Student: The target is bacterial ribosomal protein L17, from the large 50S subunit: MRHRKNTKKFKRTEEDRKRLWTDLSRGLINSPEGRIETFTTRAKWFRPKFERLVTLVKKAGDDQVLAYRRLRKYLPEKESRIMIEKIVPKFNKREGGYTKQFHIKYDFDTQDKSIVLLTD

The starting design is a 69-residue minibinder: DDNDFDDDDVYAYLKGNNLTITVYKKKSGSLPDIDFIEEIARIIMGDKKLTMRREDGKDARRYYVQPVQ

The two are predicted to dock like this:
């Protein structure tokens, strides 16, 4: 008889990843300069998922209620409104490439970090 | 899509007042716009007046950025 996968371990790991993604997204959305600094592995994992949310809002077109409902599955109310009202409108004519990334290393720091920024 | 943003990424290394920005070349041949390199320098060094020198190597292009004395 085949054993079931370890659902409890997957669920806990998935919950941790969801929380991390939410925290990074809130940081980027709320940033006055439109950028965050995080570990490079987190940045690489974070960016495609965040850019997918930009696409979801664009696909809703002028239907802001639909855009909001889609975002609320992933983001709190405040950040969902900022995405719709302030961030995504800047990308109206752009198709993809909503973020940029570069690695940053300081002399005193051995960690591999990156800055993720919203594309102008 | 095979395009991983990190594979085309730019590396900034800050030691004291010396910023080195390295751009590794890919088979695609696409390199970042100079506007992006200048943006990185502004993010890291602030509103200082800066000098920038470029060095083109086989596998990478490097920018050496320093404040004006």

How does it sit?

Tutor: Every structure and binding outcome here comes from computation, with no experiment behind it. The binder's first strand runs alongside a target strand. Binder V10, A12 and L14 make backbone hydrogen bonds to target H103, K105 and D107, while binder Y11, Y13 and K15 rest against those three residues, respectively.

The binder's helix adds F36, I40 and I43, which join V10 and A12 around target F102. Binder I44 touches target I104, and binder E39 forms a salt bridge with target K100. Residues numbered 100 or above are always the target's.

Student: Is N3D/D9L/V65I likely to harm binding?

Tutor: No, it is predicted to help, and this design becomes the parent, the best so far on which further changes are made. Binder positions 3 and 9 lie in a loop and 65 in the fourth strand. None touches the target steadily before or after, so the contacts don't explain the gain.

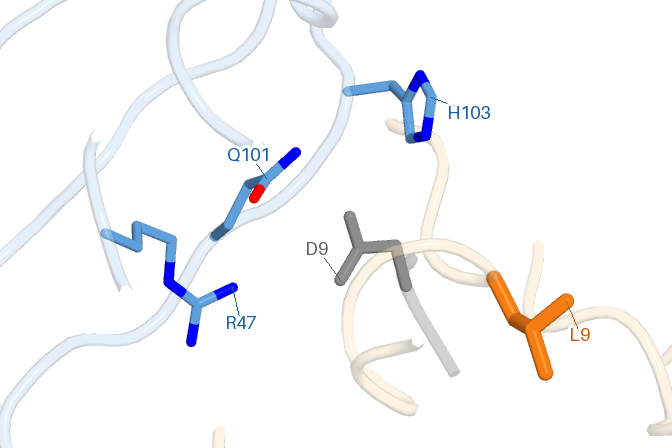
D9L near target R47, Q101 and H103, with the old side chain in gray, the new one in orange and target residues in blue. These views use one predicted model apiece and draw its polar contacts as dashes; only those that persist from model to model count as bonds in the text.

Student: Does E39L/I43T/M45L hold the target more firmly than the parent?

Tutor: Less firmly, in the prediction. All three changes are in the helix, though position 45 makes no steady contact. L39 still touches L117 but cannot form the salt bridge to K100. The smaller, more polar T43 stays against target R35 and trades F102 for I115. Either loss could matter, even though binder I44 now reaches F102.

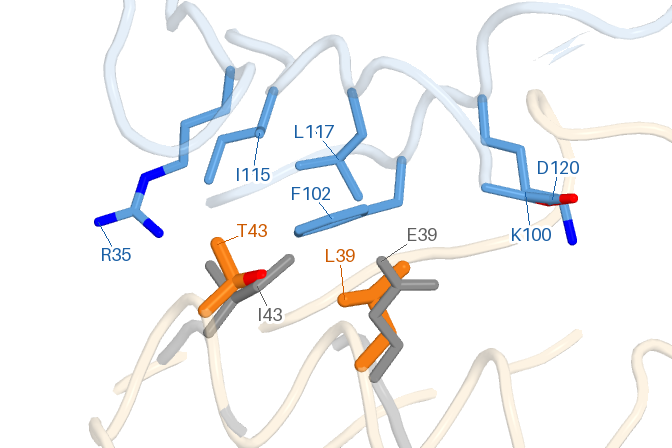
I43T and E39L with target R35, K100, F102, I115, L117 and D120.

Student: What is the expected outcome of D3N/D7E/V10I?

Tutor: Likely comparable to the parent, which stays. In the parent, binder loop residue D7 forms a salt bridge with target R47 and a hydrogen bond to the Q101 backbone. The longer E7 keeps the bridge but leaves Q101 for K100. I10 preserves valine's F102 contact and backbone bond to H103, and position 3 remains uninvolved. Binder F36 slips off F102 without evident cost.

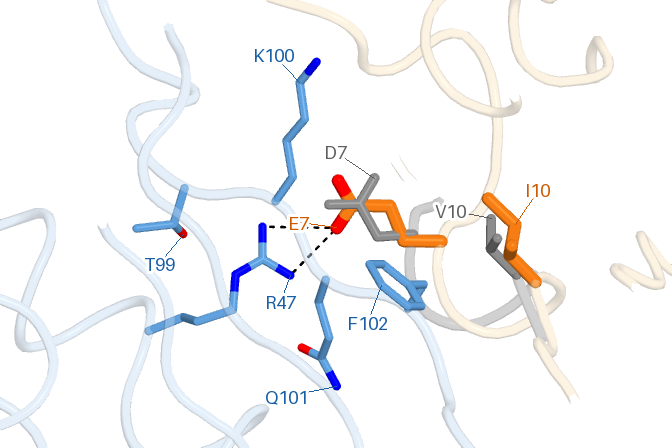
D7E and V10I with target R47, T99, K100, Q101 and F102.

Student: What would Y11F/A12S/I43A do to target engagement?

Tutor: Probably weaken it greatly. No reliable bound arrangement emerges, so I can only reason from the parent. Binder Y11, which lies against H103, loses its hydroxyl. Beside F102, A12 becomes polar and I43 loses most of its side chain. Poorer hydrophobic cover for that ring is a plausible cause.

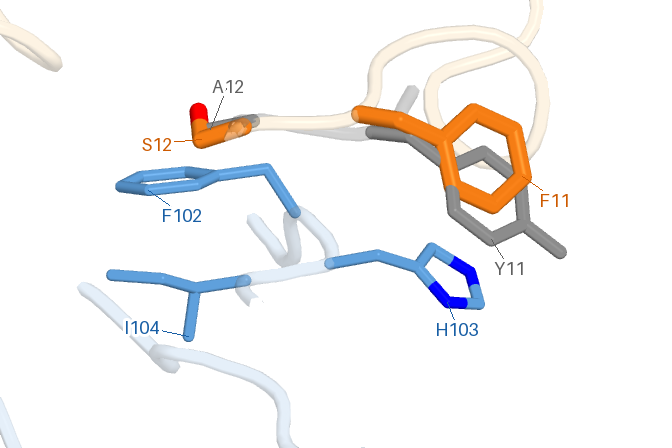
A12S and Y11F with target F102, H103 and I104.

Student: How does Y13D/K15M compare with the parent in affinity?

Tutor: It is predicted to outperform it, and becomes the new parent. Both changes are on the binder's first strand. Y13 rested on K105, whereas D13 only grazes it, although a negative charge may suit that lysine's surroundings. M15 keeps the contact with D107 and also reaches F108, a natural partner for a flexible hydrophobic chain. Binder G16 gains a backbone hydrogen bond to D107. This design alone cannot divide the credit.

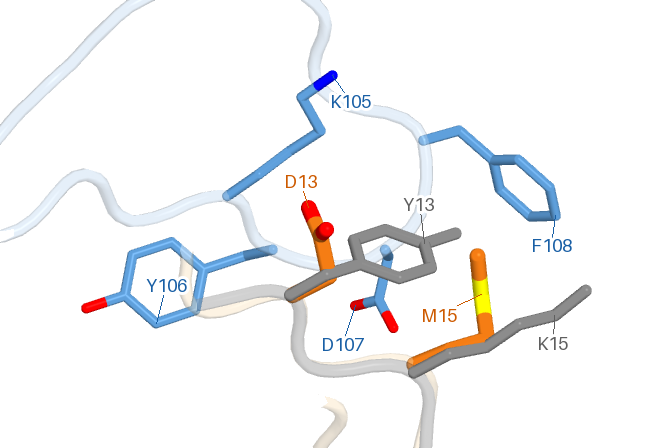
Y13D and K15M with target K105, Y106, D107 and F108.

Student: Is A12Y/E39W likely to be harmful?

Tutor: Yes, severely so in the prediction, which finds no convincing complex. Binder A12 tucks a single methyl group against F102 where the strands pair, and tyrosine may simply not fit. Tryptophan at 39 adds more bulk and removes the charge that paired with K100.

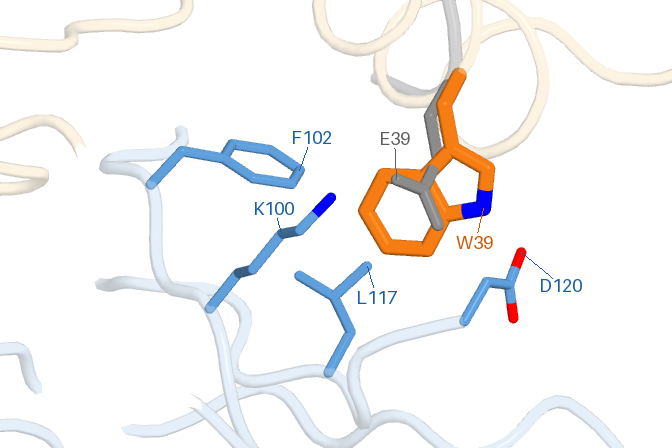
E39W, laid onto the parent's pose, with target K100, F102, L117 and D120.

Student: Would A12L/L14F bind more firmly than the parent?

Tutor: No, it is expected to bind far less firmly. Both residues keep their backbone bonds, F14 lies against Y106 as leucine did, and L12 reaches I104 as well as F102. Elsewhere, though, binder D8 loses its packing against target K44 and its backbone bond to H103, and binder E39 leaves L117. I infer that the added bulk shifts how the binder sits, so an extra contact need not mean a better fit.

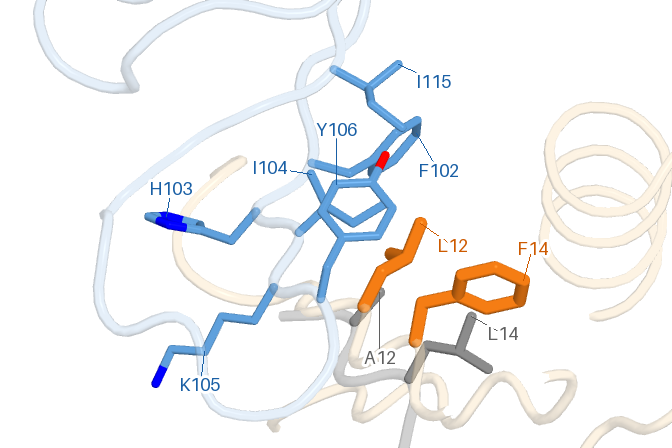
A12L and L14F with target F102, H103, I104, K105, Y106 and I115.

Student: What should I expect from Y11E/D13A/I43P?

Tutor: Likely much poorer binding, with no dependable pose to inspect. Proline lacks the backbone hydrogen that helices use for bonding, so at 43 it may distort the segment facing F102 and target R35. The design also removes the aromatic ring beside H103 and the acid near K105, leaving several possible causes.

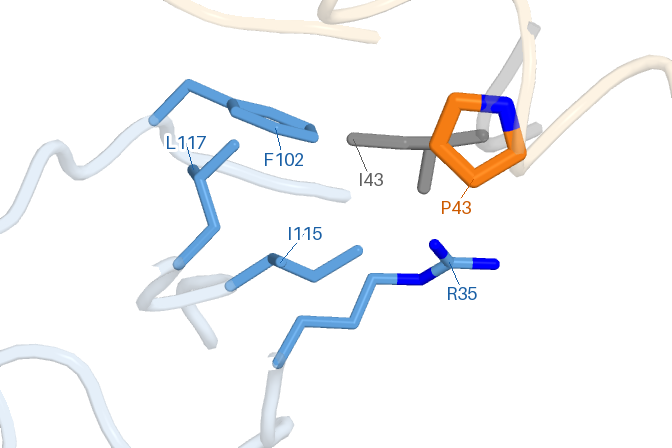
I43P, laid onto the parent's pose, with target R35, F102, I115 and L117.

Student: What is the consequence of D7K/L14R/I43N for engagement?

Tutor: Probably much weaker engagement. Binder K7 puts a positive charge beside target R47, turning a salt bridge into a likely repulsion. N43 forms hydrogen bonds with target R35 but gives up F102. R14 keeps its backbone bonds and Y106 contact, while neighbouring M15 loses F108. The charge reversal and the lost hydrophobic packing are both suspects.

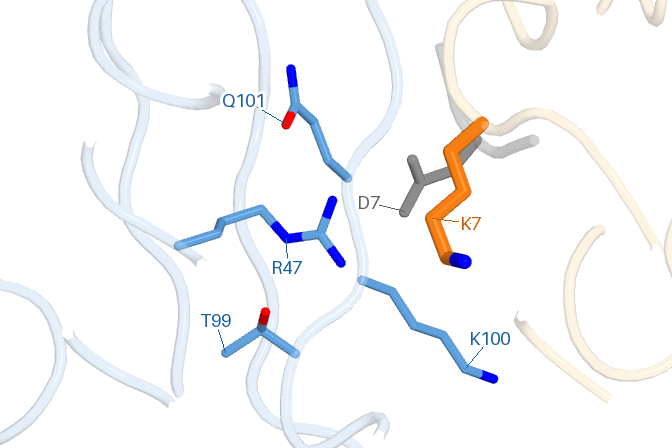
D7K with target R47, T99, K100 and Q101.

Student: How does the affinity of A12L/F36Q compare?

Tutor: It is predicted to fall far short of the parent. Binder F36 lay against K100 and F102, but the polar Q36 holds neither. L12 again reaches I104, and again the D8 contact with target K44 and the E39 contact with L117 disappear. That repetition suggests crowding at 12, although A12L has company both times.

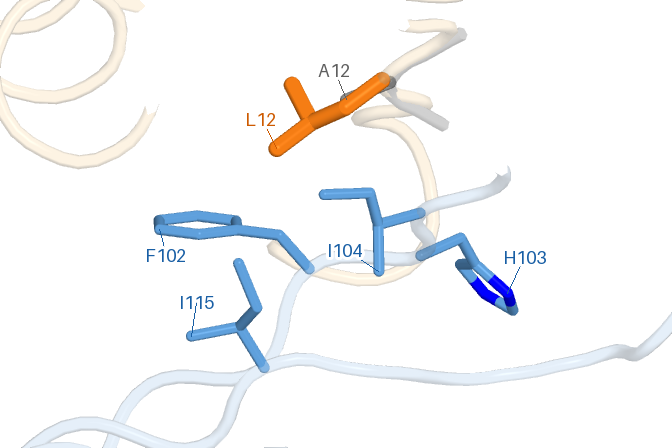
A12L with target F102, H103, I104 and I115.

Student: Is D7Q/V10P likely to hurt binding?

Tutor: No, it is likely neutral, and the parent stays. Binder Q7 makes no steady contact, and D8 loses its salt bridge to target K44, so those ion pairs seem dispensable here. New contacts may compensate: binder L9 meets Q101 and H103, and binder I44 meets F102. P10 keeps the F102 contact and the backbone bond to H103, which proline can accept through its carbonyl.

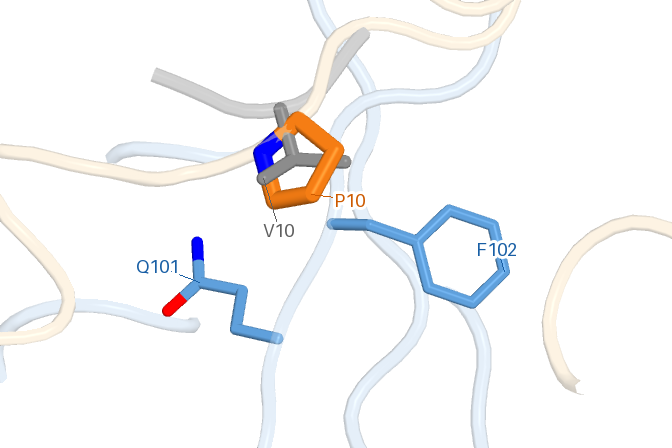
V10P with target Q101 and F102.

Student: Does M15K/E38R/G57S tighten the hold on the target?

Tutor: It is modelled as binding about as firmly, so it is not kept. Binder K15 loses F108 and only brushes D107. Position 38 in the helix and 57 in a loop have no steady target contact with either residue. The F108 contact may therefore be worth little.

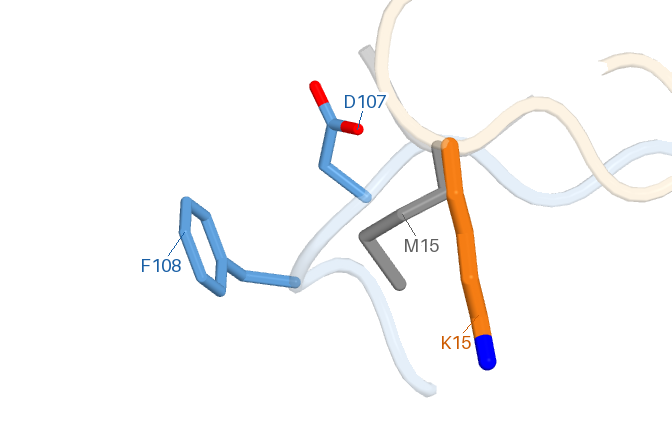
M15K with target D107 and F108.

Student: What outcome is expected for M15K/I21V?

Tutor: Likely comparable to the parent, which remains. Binder K15 touches D107 but not F108, and position 21, in the second strand, stays out of the interface. Restoring lysine has now twice cost nothing evident. That hints that Y13D supplied the earlier gain, though the accompanying changes leave room for doubt.

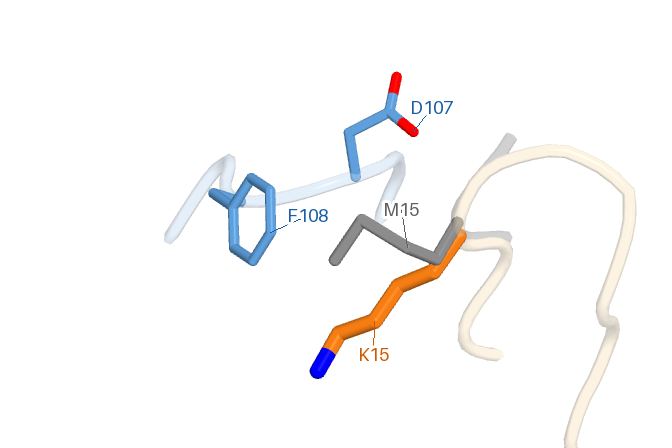
M15K with target D107 and F108.

Student: How would Y11R/E39I affect engagement?

Tutor: Probably weaken it. Binder R11 still lies against H103 and even adds a hydrogen bond. I39 loses the K100 salt bridge and scarcely reaches L117. As with leucine there, removing the acid accompanies a worse prediction, despite ending its close approach to the like-charged D120. Losing the tyrosine ring could also contribute.

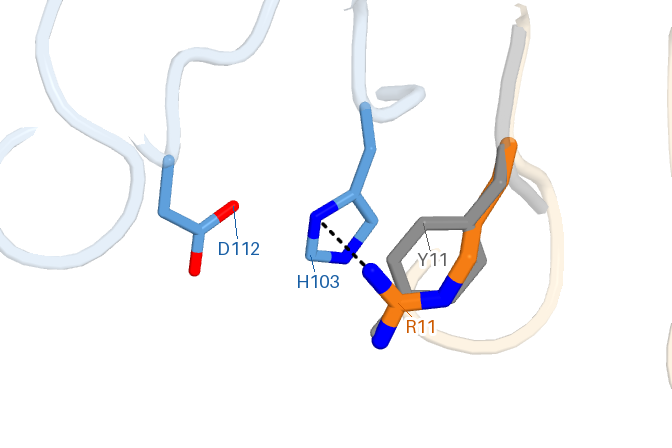
Y11R with target H103 and D112.

Student: Where does D8S/Y11Q stand in affinity?

Tutor: It is predicted to fall short of the parent. Binder S8 keeps its backbone bond to H103 but loses the side-chain bond there, along with the salt bridge to target K44. Q11 still touches H103, without tyrosine's broad ring. Since the K44 bridge was lost harmlessly before, the weaker hold on H103 may matter more.

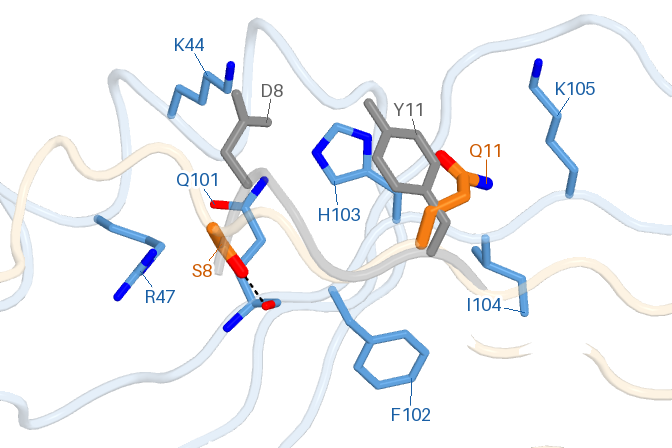
D8S and Y11Q with target K44, R47, Q101, F102, H103, I104 and K105.

Student: Is D7Y/Y11H/I43E likely to be harmful?

Tutor: Yes, likely very harmful, and no trustworthy complex is predicted. Binder Y7 cannot form the salt bridge to target R47, and H11 offers H103 a smaller ring. E43 might complement target R35, but would place a charge where isoleucine covered F102. Without a pose, these remain guesses.

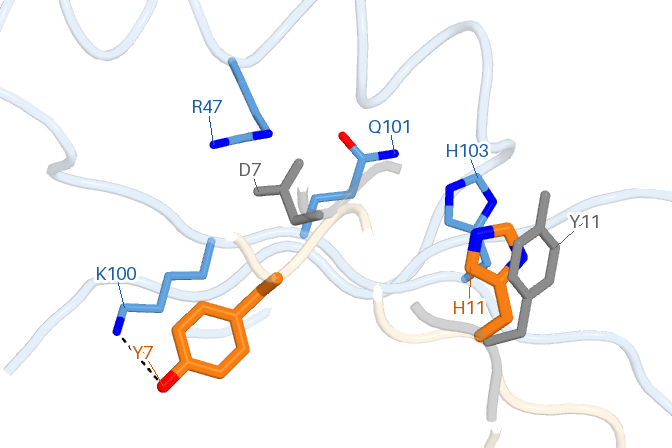
D7Y and Y11H with target R47, K100, Q101 and H103.

Student: Which design is best overall?

Tutor: The one carrying N3D/D9L/Y13D/K15M/V65I, which has a confidently modelled interface and is predicted to bind better than the start: DDDDFDDDLVYADLMGNNLTITVYKKKSGSLPDIDFIEEIARIIMGDKKLTMRREDGKDARRYYIQPVQ

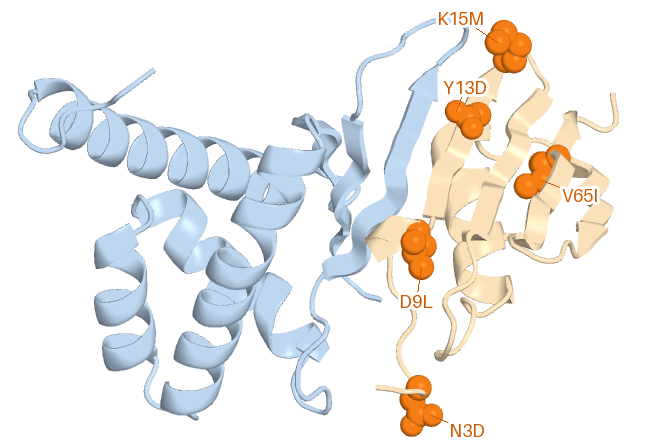
The whole final complex, with the target in pale blue, the binder in pale orange and side chains that differ from the start as orange spheres.

Student: So what does this target want from a binder?

Tutor: The predictions favor a strand paired with the target from H103 to D107, through binder positions 10, 12 and 14, and a hydrophobic cluster around F102. That means small alanine at 12, leucine at 14, and F36, I40 and I43 on the helix, with binder I44 against I104. They also favor tyrosine at 11 and aspartate at 8 beside H103, glutamate at 39 for K100, and possibly aspartate at 13 near K105.

There is latitude elsewhere in the binder: valine, isoleucine or proline at 10, methionine or lysine at 15, and an acid or glutamine at 7. The predictions argue against bulk at 12, small or polar residues or proline at 43, hydrophobic replacements at 39, and a positive charge facing target R47. Every design combines several changes, so these preferences are inferences from patterns.